Substitutions in a minibinder against a bacterial DUF1805 protein

A phenylalanine on a strand of the target, a bacterial DUF1805 domain-containing protein, offers its aromatic ring to the binder. Around it lie aliphatic side chains, a helix, and several lysines and glutamates. A 70-residue helical minibinder meets this surface mainly with its second helix, assisted by its third.

Target sequence: MVLVGINYNYTKESEKMNWNNLSKERIELGLPLLIVKGSKGFLACGYINAETCNKTNEACAIVSGVKTHNDMVNAEIKIVSKKAEELGVKVGMKGQAALELFR

Starting binder: SEEEMWRLIREFERFYSERDAEKAAEAFLRILKEYIELKDKYGPDDPEVQEFKSFIIVFAREMAELEKNS

Predicted starting complex, target first:
Amino acid sequence: MVLVGINYNYTKESEKMNWNNLSKERIELGLPLLIVKGSKGFLACGYINAETCNKTNEACAIVSGVKTHNDMVNAEIKIVSKKAEELGVKVGMKGQAALELFR
Amino acid sequence: SEEEMWRLIREFERFYSERDAEKAAEAFLRILKEYIELKDKYGPDDPEVQEFKSFIIVFAREMAELEKNS
């Protein structure tokens, strides 16, 4: 999929998502490693294990089946760490909602 | 800090060589978080940030292999 040069027509949907104070990261592997990090916690793809976040005492929420950061904000959370639960993040929540709590 | 990142890189390499999947995963997560902070602070084009990204690519593959075999 060619994503270069799509900014002019597709930005309206991504402009509805507020990315302020969120750090997006994409590392190209066989499937992309995707993270959106806020000040209090982060949303990650299935490369990250929520139990690892429990061991490091960090707030994280895991989504699966995602290929872009926009996919992540629209995906349903599958697993949350204990710290993420303390912030009010829940399984089944949309990634966008979790990011408001992590921001 | 860059110094903390180099410590974490050495820590990951040690746990990977020991086949300690749990500790390697913990180090890898800390590396990812430190990388994001350094990239935000110094920019994606900073030579040391670029070097850290190259380690992350290698470590992600090593972590996947380690988890598959554990």

All structures here are predictions, and every binding outcome is computed from their interfaces rather than measured. Each mutant is made from, and compared with, the best design so far, called the working design.

1. What is the expected effect of R30Y, in the binder's second helix? Result: Probably diminished binding, so Arg30 stays. Arginine and tyrosine both rest against the target's Thr56, so the contacts leave the loss unexplained. A flexible, charged chain may suit this spot better than a rigid ring.

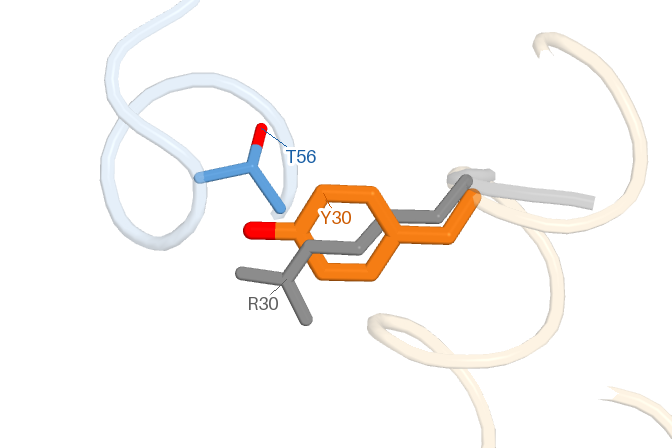
R30Y beside the target's Thr56, with the old side chain gray, the new one orange and target residues blue. In every panel, a dashed line is a polar contact in that particular model; some don't hold up in repeat predictions, and the text doesn't count them.

2. Does L29H, next door, strengthen predicted binding? Result: No, it weakens, and the mutant is dropped. The binder's Leu29 nestles among the target's Phe42, Ile48, Thr52 and Cys53, whereas the histidine mutant cannot be placed reliably. This largely nonpolar hollow probably has little to offer a polar ring.

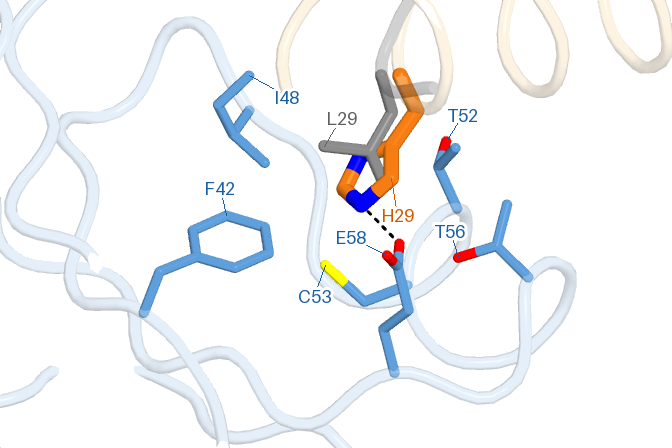
L29H with the target's Phe42, Ile48, Thr52, Cys53, Thr56 and Glu58.

3. Does S70N, at the binder's C-terminus, damage binding? Result: It doesn't; predicted binding is stable, and Ser70 is kept. Neither small polar residue makes lasting contact with the target from this loop.

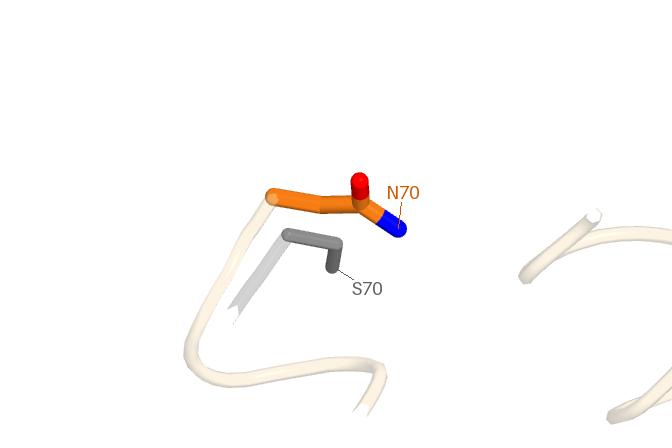
S70N, with no target residue near enough to draw.

4. How is L32I, in the second helix, expected to affect binding? Result: It probably diminishes it, so Leu32 remains. Leucine lies against the target's Leu33 and Ile35, while isoleucine only grazes these and Ile48. The binder's Phe28 also loses the target's Leu33. The two isomers are similarly hydrophobic, which suggests that shape matters here.

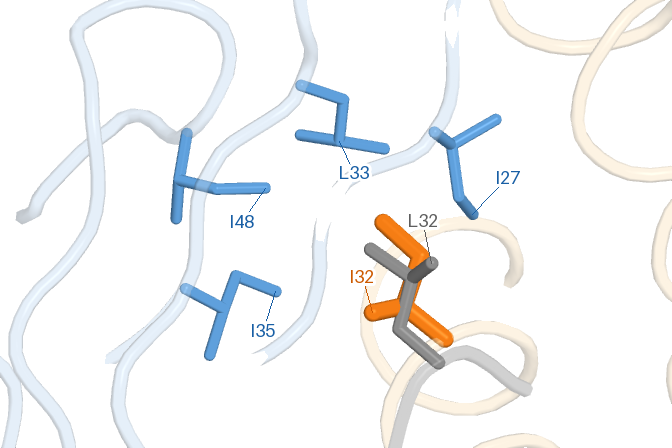
L32I with the target's Ile27, Leu33, Ile35 and Ile48.

5. Does A60P, in the third helix, bring stronger binding? Result: No, modelled binding weakens, and alanine stays. The binder's Ala60 touches the target's Leu29, but with proline the docking becomes uncertain. Proline lacks the backbone NH that a helix needs and may distort this one.

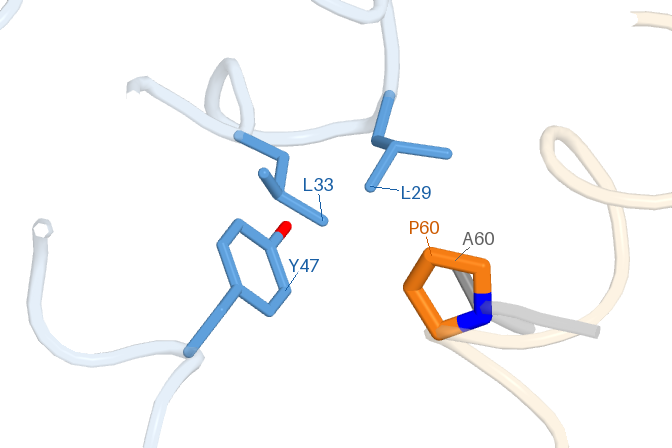
A60P with the target's Leu29, Leu33 and Tyr47.

6. Is A64I, a turn farther along, harmful to binding? Result: It isn't; predicted binding improves greatly, and this becomes the working design. Alanine has no steady partner, whereas isoleucine reaches the target's Tyr47, plausibly burying nonpolar surface against the ring. Elsewhere, the binder's Glu37 gains a salt bridge to the target's Lys37, and its Lys39 a hydrogen bond to the target's Lys24 backbone. The binder's Lys33 trades close packing with the target's Glu58 for packing with Lys37.

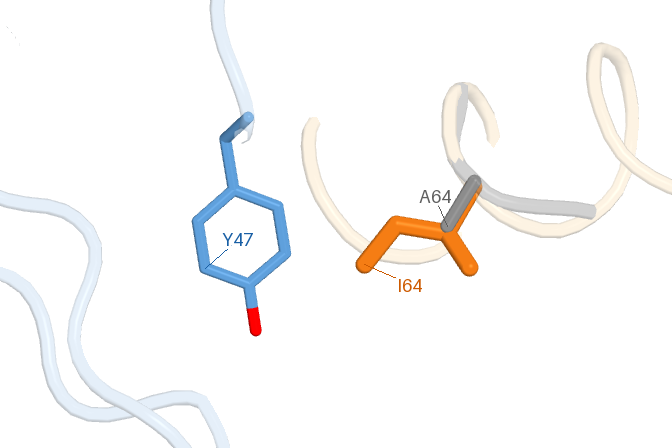
A64I beside the target's Tyr47.

7. What should we expect from L32Y? Result: Probably much poorer binding, so leucine is retained. Leu32 fits against the target's Leu33 and Ile35, but the tyrosine mutant has no dependable placement. Taken with the isoleucine mutant, this suggests a snug space intolerant of either early branching or a bulky ring.

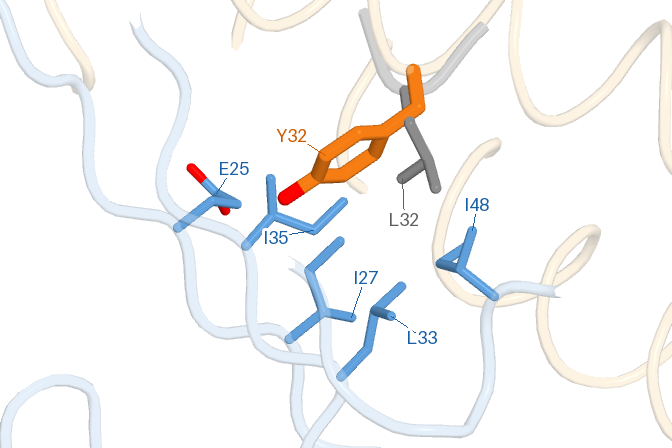
L32Y with the target's Glu25, Ile27, Leu33, Ile35 and Ile48.

8. Do R30T and I36Q together strengthen binding? Result: No, predicted binding weakens sharply, and both are discarded. In the second helix, Arg30 meets the target's Thr56, and Ile36 covers the target's Glu25, Ile35 and Lys37. The mutant's position is uncertain. Shortening the first side chain or making the second polar could each cost packing, but the pair cannot be separated.

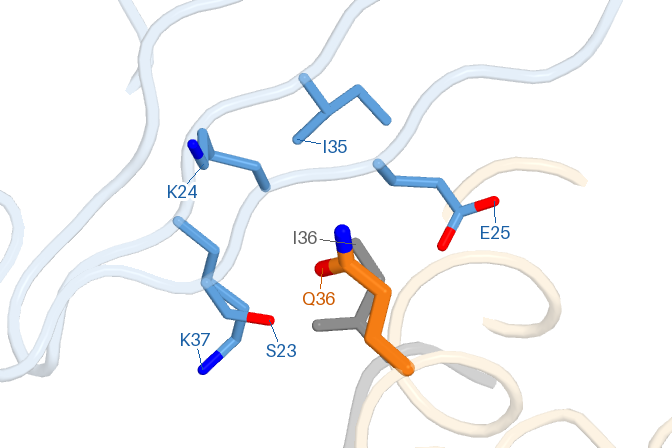
I36Q with the target's Ser23, Lys24, Glu25, Ile35 and Lys37.

9. Does S17A, in the first helix, impair binding? Result: It doesn't; computed binding holds steady, and the working design stands. Neither residue engages the target. The binder's Leu29 picks up the target's Thr56, and its Lys33 closes on Glu58, without evident benefit.

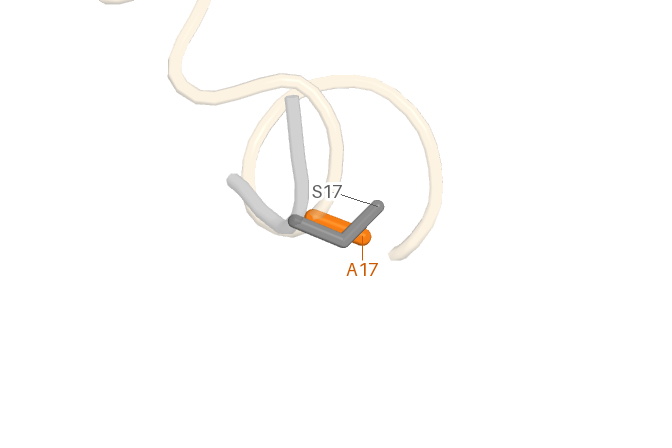
S17A, with no target residue within drawing range.

10. What is the likely outcome of E48T, in the third helix? Result: Probably unchanged binding, so Glu48 stays. Neither glutamate nor threonine has a steady target partner, and the charge seems dispensable. The binder's Lys33 again settles against the target's Glu58.

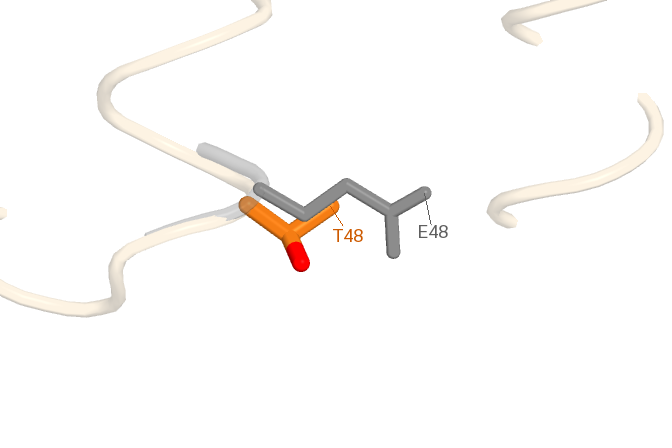
E48T, with no target residue close enough to show.

11. Do M5L and E26Q bring stronger binding than the working design's? Result: Yes, stronger binding is predicted, and both are carried forward. Position 5, in the first helix, stays clear of the target. In the second helix, Gln26 lies along the target's Lys55 and Thr56, as glutamate does. The binder's Glu22 loses its salt bridge to Lys55, and its Leu32 loses the target's Ile35. These contacts do not explain the gain, and neither substitution can be credited alone.

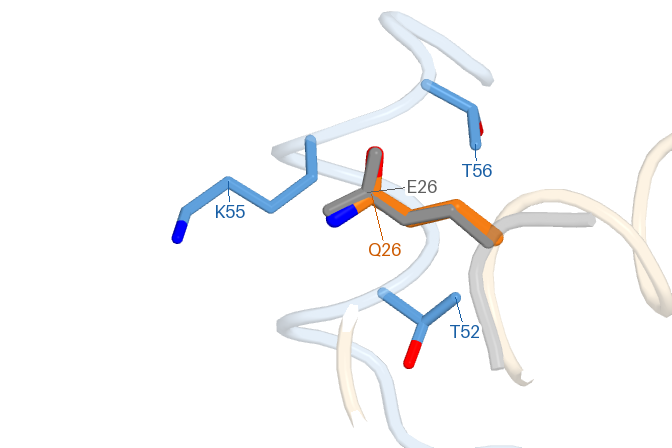
E26Q with the target's Thr52, Lys55 and Thr56.

12. Does K33Q, in the second helix, hurt binding? Result: It doesn't; modelled binding is stable, and lysine stays. The binder's Lys33 lies against the target's Lys37 and Glu58, forming a salt bridge with the latter. Glutamine keeps Lys37, hydrogen-bonds to Glu58 and reaches Phe42, while the binder's Leu32 regains the target's Ile35. The salt bridge appears replaceable.

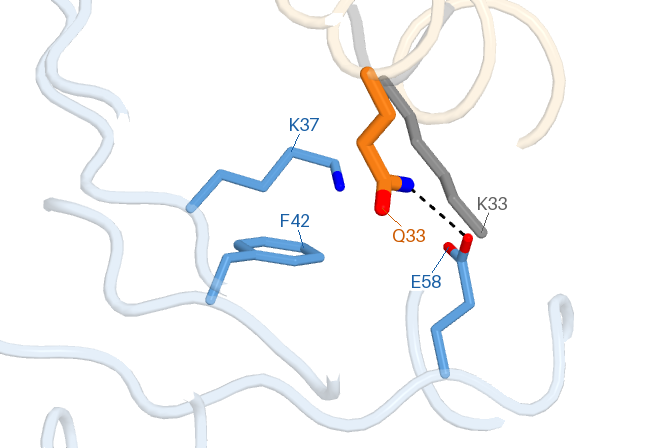
K33Q with the target's Lys37, Phe42 and Glu58.

13. What is Q26N expected to do? Result: It probably diminishes binding, so Gln26 is kept. Asparagine, one methylene shorter, holds the target's Thr56 but loses Lys55. The binder's Glu22 recovers its packing and salt bridge with Lys55, and its Leu29 gains Thr56, yet these do not compensate. Reach seems to matter at position 26.

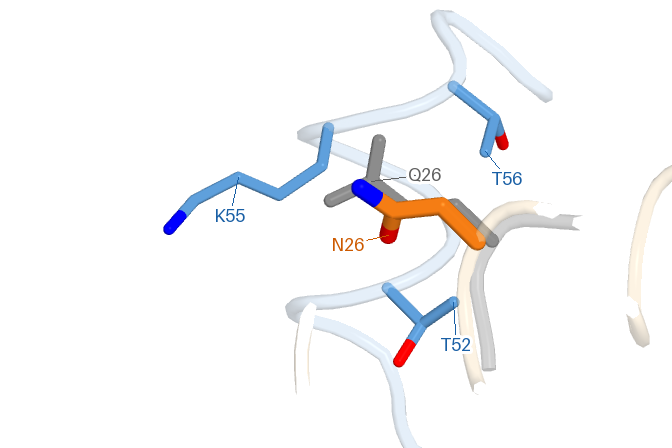
Q26N with the target's Thr52, Lys55 and Thr56.

14. Does K53G, in the third helix, improve binding? Result: No, predicted binding falls steeply, and Lys53 remains. Lysine only brushes the target's Glu25 and Arg26, and glycine has no steady contact. The binder's Lys39 loses its hydrogen bond to the target's Lys24, though its Leu29 gains Thr56. So large a loss may reflect glycine loosening the helix.

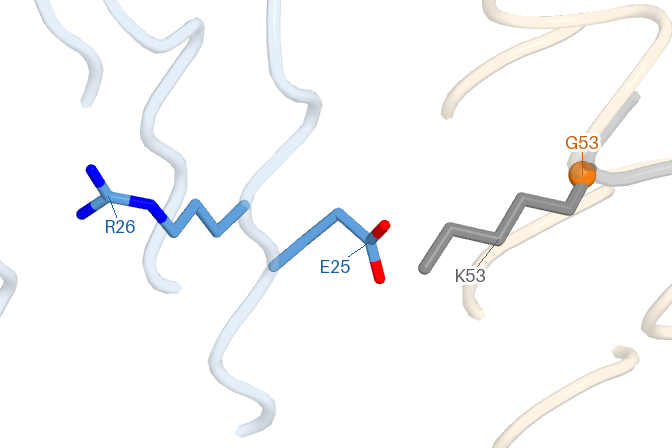
K53G with the target's Glu25 and Arg26.

15. Does I56V, in the same helix, damage binding? Result: It doesn't; computed binding is about the same, and isoleucine stays. Both branched side chains meet the target's Ile27, so the extra carbon seems optional. The binder's Tyr35 slips away from the target's Glu25 at no apparent cost.

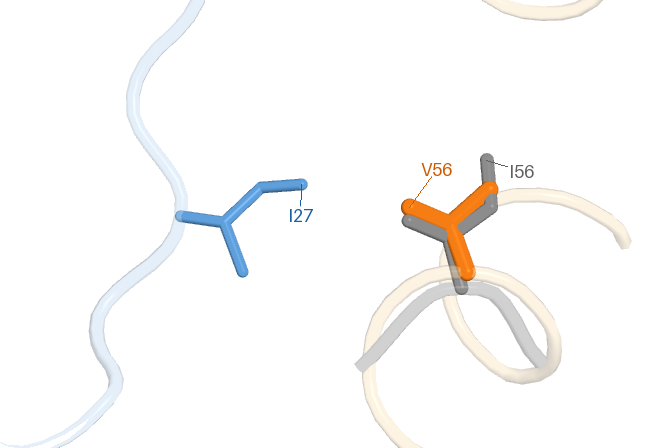
I56V beside the target's Ile27.

16. What outcome do we expect from E37K, in the second helix? Result: Probably diminished binding, so glutamate is retained. The binder's Glu37 rests against the target's Lys37 in a salt bridge, while lysine finds no steady partner. Reversing the charge likely turns attraction into repulsion, and a restored bridge from the binder's Glu22 to the target's Lys55 does not make up for it.

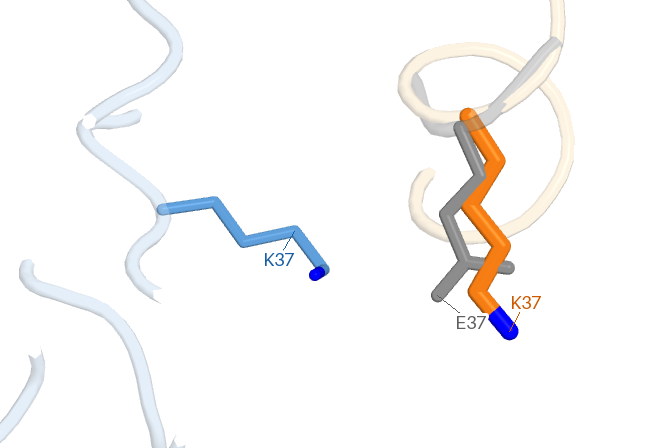
The binder's E37K beside the target's Lys37.

17. Does A60V yield stronger binding? Result: No, predicted binding is far weaker, and Ala60 stays. Valine still touches the target's Leu29, and the binder's Glu22 regains its bridge to Lys55. However, the binder's Phe28 loses the target's Leu33, and its Glu37 loses packing with the target's Lys37. Valine may wedge the surfaces apart; like proline, it is larger than alanine and less suited to a helix.

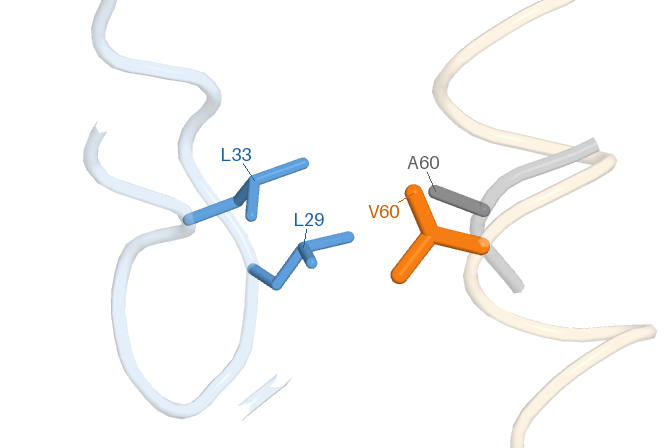
A60V with the target's Leu29 and Leu33.

18. Do K39L and I57M together harm binding? Result: They do; modelled binding suffers badly, and neither is kept. The second helix's Lys39 bonds to the target's Lys24 backbone and pairs with Glu25, while the third helix's Ile57 skims the target's Ile27 and Leu29. The mutant cannot be docked with confidence. Leucine's side chain can make neither polar bond, a plausible cause, but methionine may contribute.

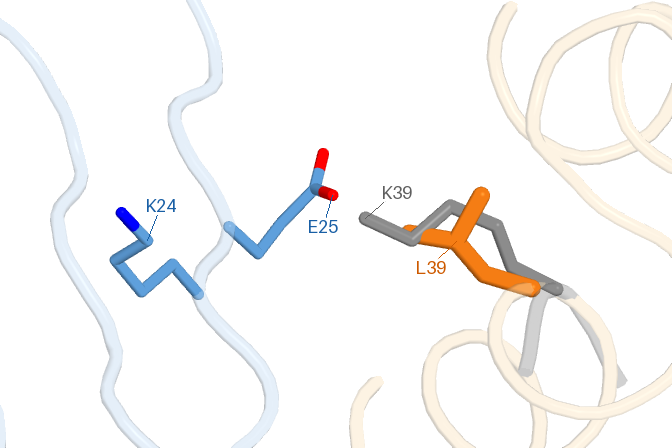
K39L with the target's Lys24 and Glu25.

19. What is the expected effect of K33L? Result: Probably improved binding, and this becomes the working design. Leucine gives up lysine's salt bridge but keeps contact with the target's Lys37 and Glu58 and adds Phe42. The binder's Leu32 also regains the target's Ile35. Glutamine makes both of these gains without improvement, so the advantage probably comes from placing a nonpolar side chain against the ring.

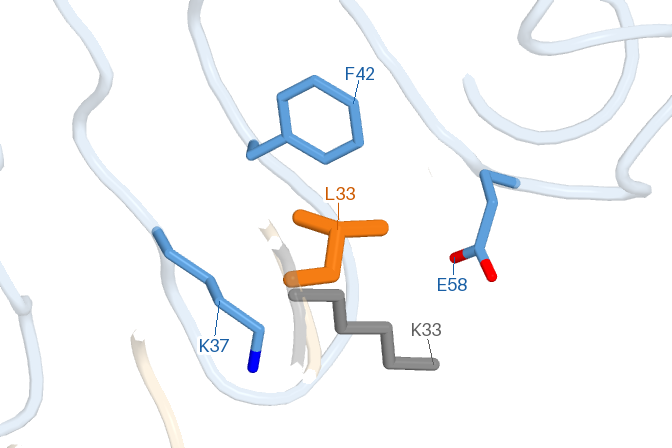
K33L with the target's Lys37, Phe42 and Glu58.

The best design overall carries M5L, E26Q, K33L and A64I. Its interface is confidently modelled, and it is predicted to bind far better than the starting binder.

Final binder: SEEELWRLIREFERFYSERDAEKAAQAFLRILLEYIELKDKYGPDDPEVQEFKSFIIVFAREMIELEKNS

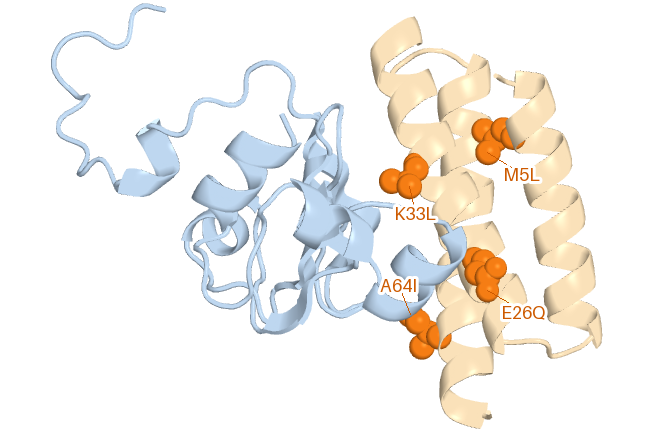
The final complex, with the target pale blue, the binder pale orange and side chains that differ from the start as orange spheres.

What does this target want from a binder? The predictions favor a closely fitted nonpolar center. On the second helix, that means leucines at 29 and 33 against the target's Phe42 and a leucine at 32 against its Ile35, flanked by the binder's Phe28 and Ile36. On the third, they favor isoleucine at 64 for the target's Tyr47, alanine at 60 for its Leu29, and isoleucine or valine at 56 for its Ile27.

Around that center, they favor polar side chains with suitable reach and charge. The binder's Gln26 and Arg30 lie along the target's helix, and its Glu37 pairs with the target's Lys37. Its Lys39 meets the target's Lys24 and Glu25, and its Asp40 bonds to Ser23, though neither is tested alone.

The predictions disfavor histidine at binder position 29, isoleucine or tyrosine at 32, valine or proline at 60, and glycine at 53. They also disfavor asparagine at 26, tyrosine at 30 and lysine at 37. The substitutions tried at 17, 48 and 70, away from the interface, make little computed difference.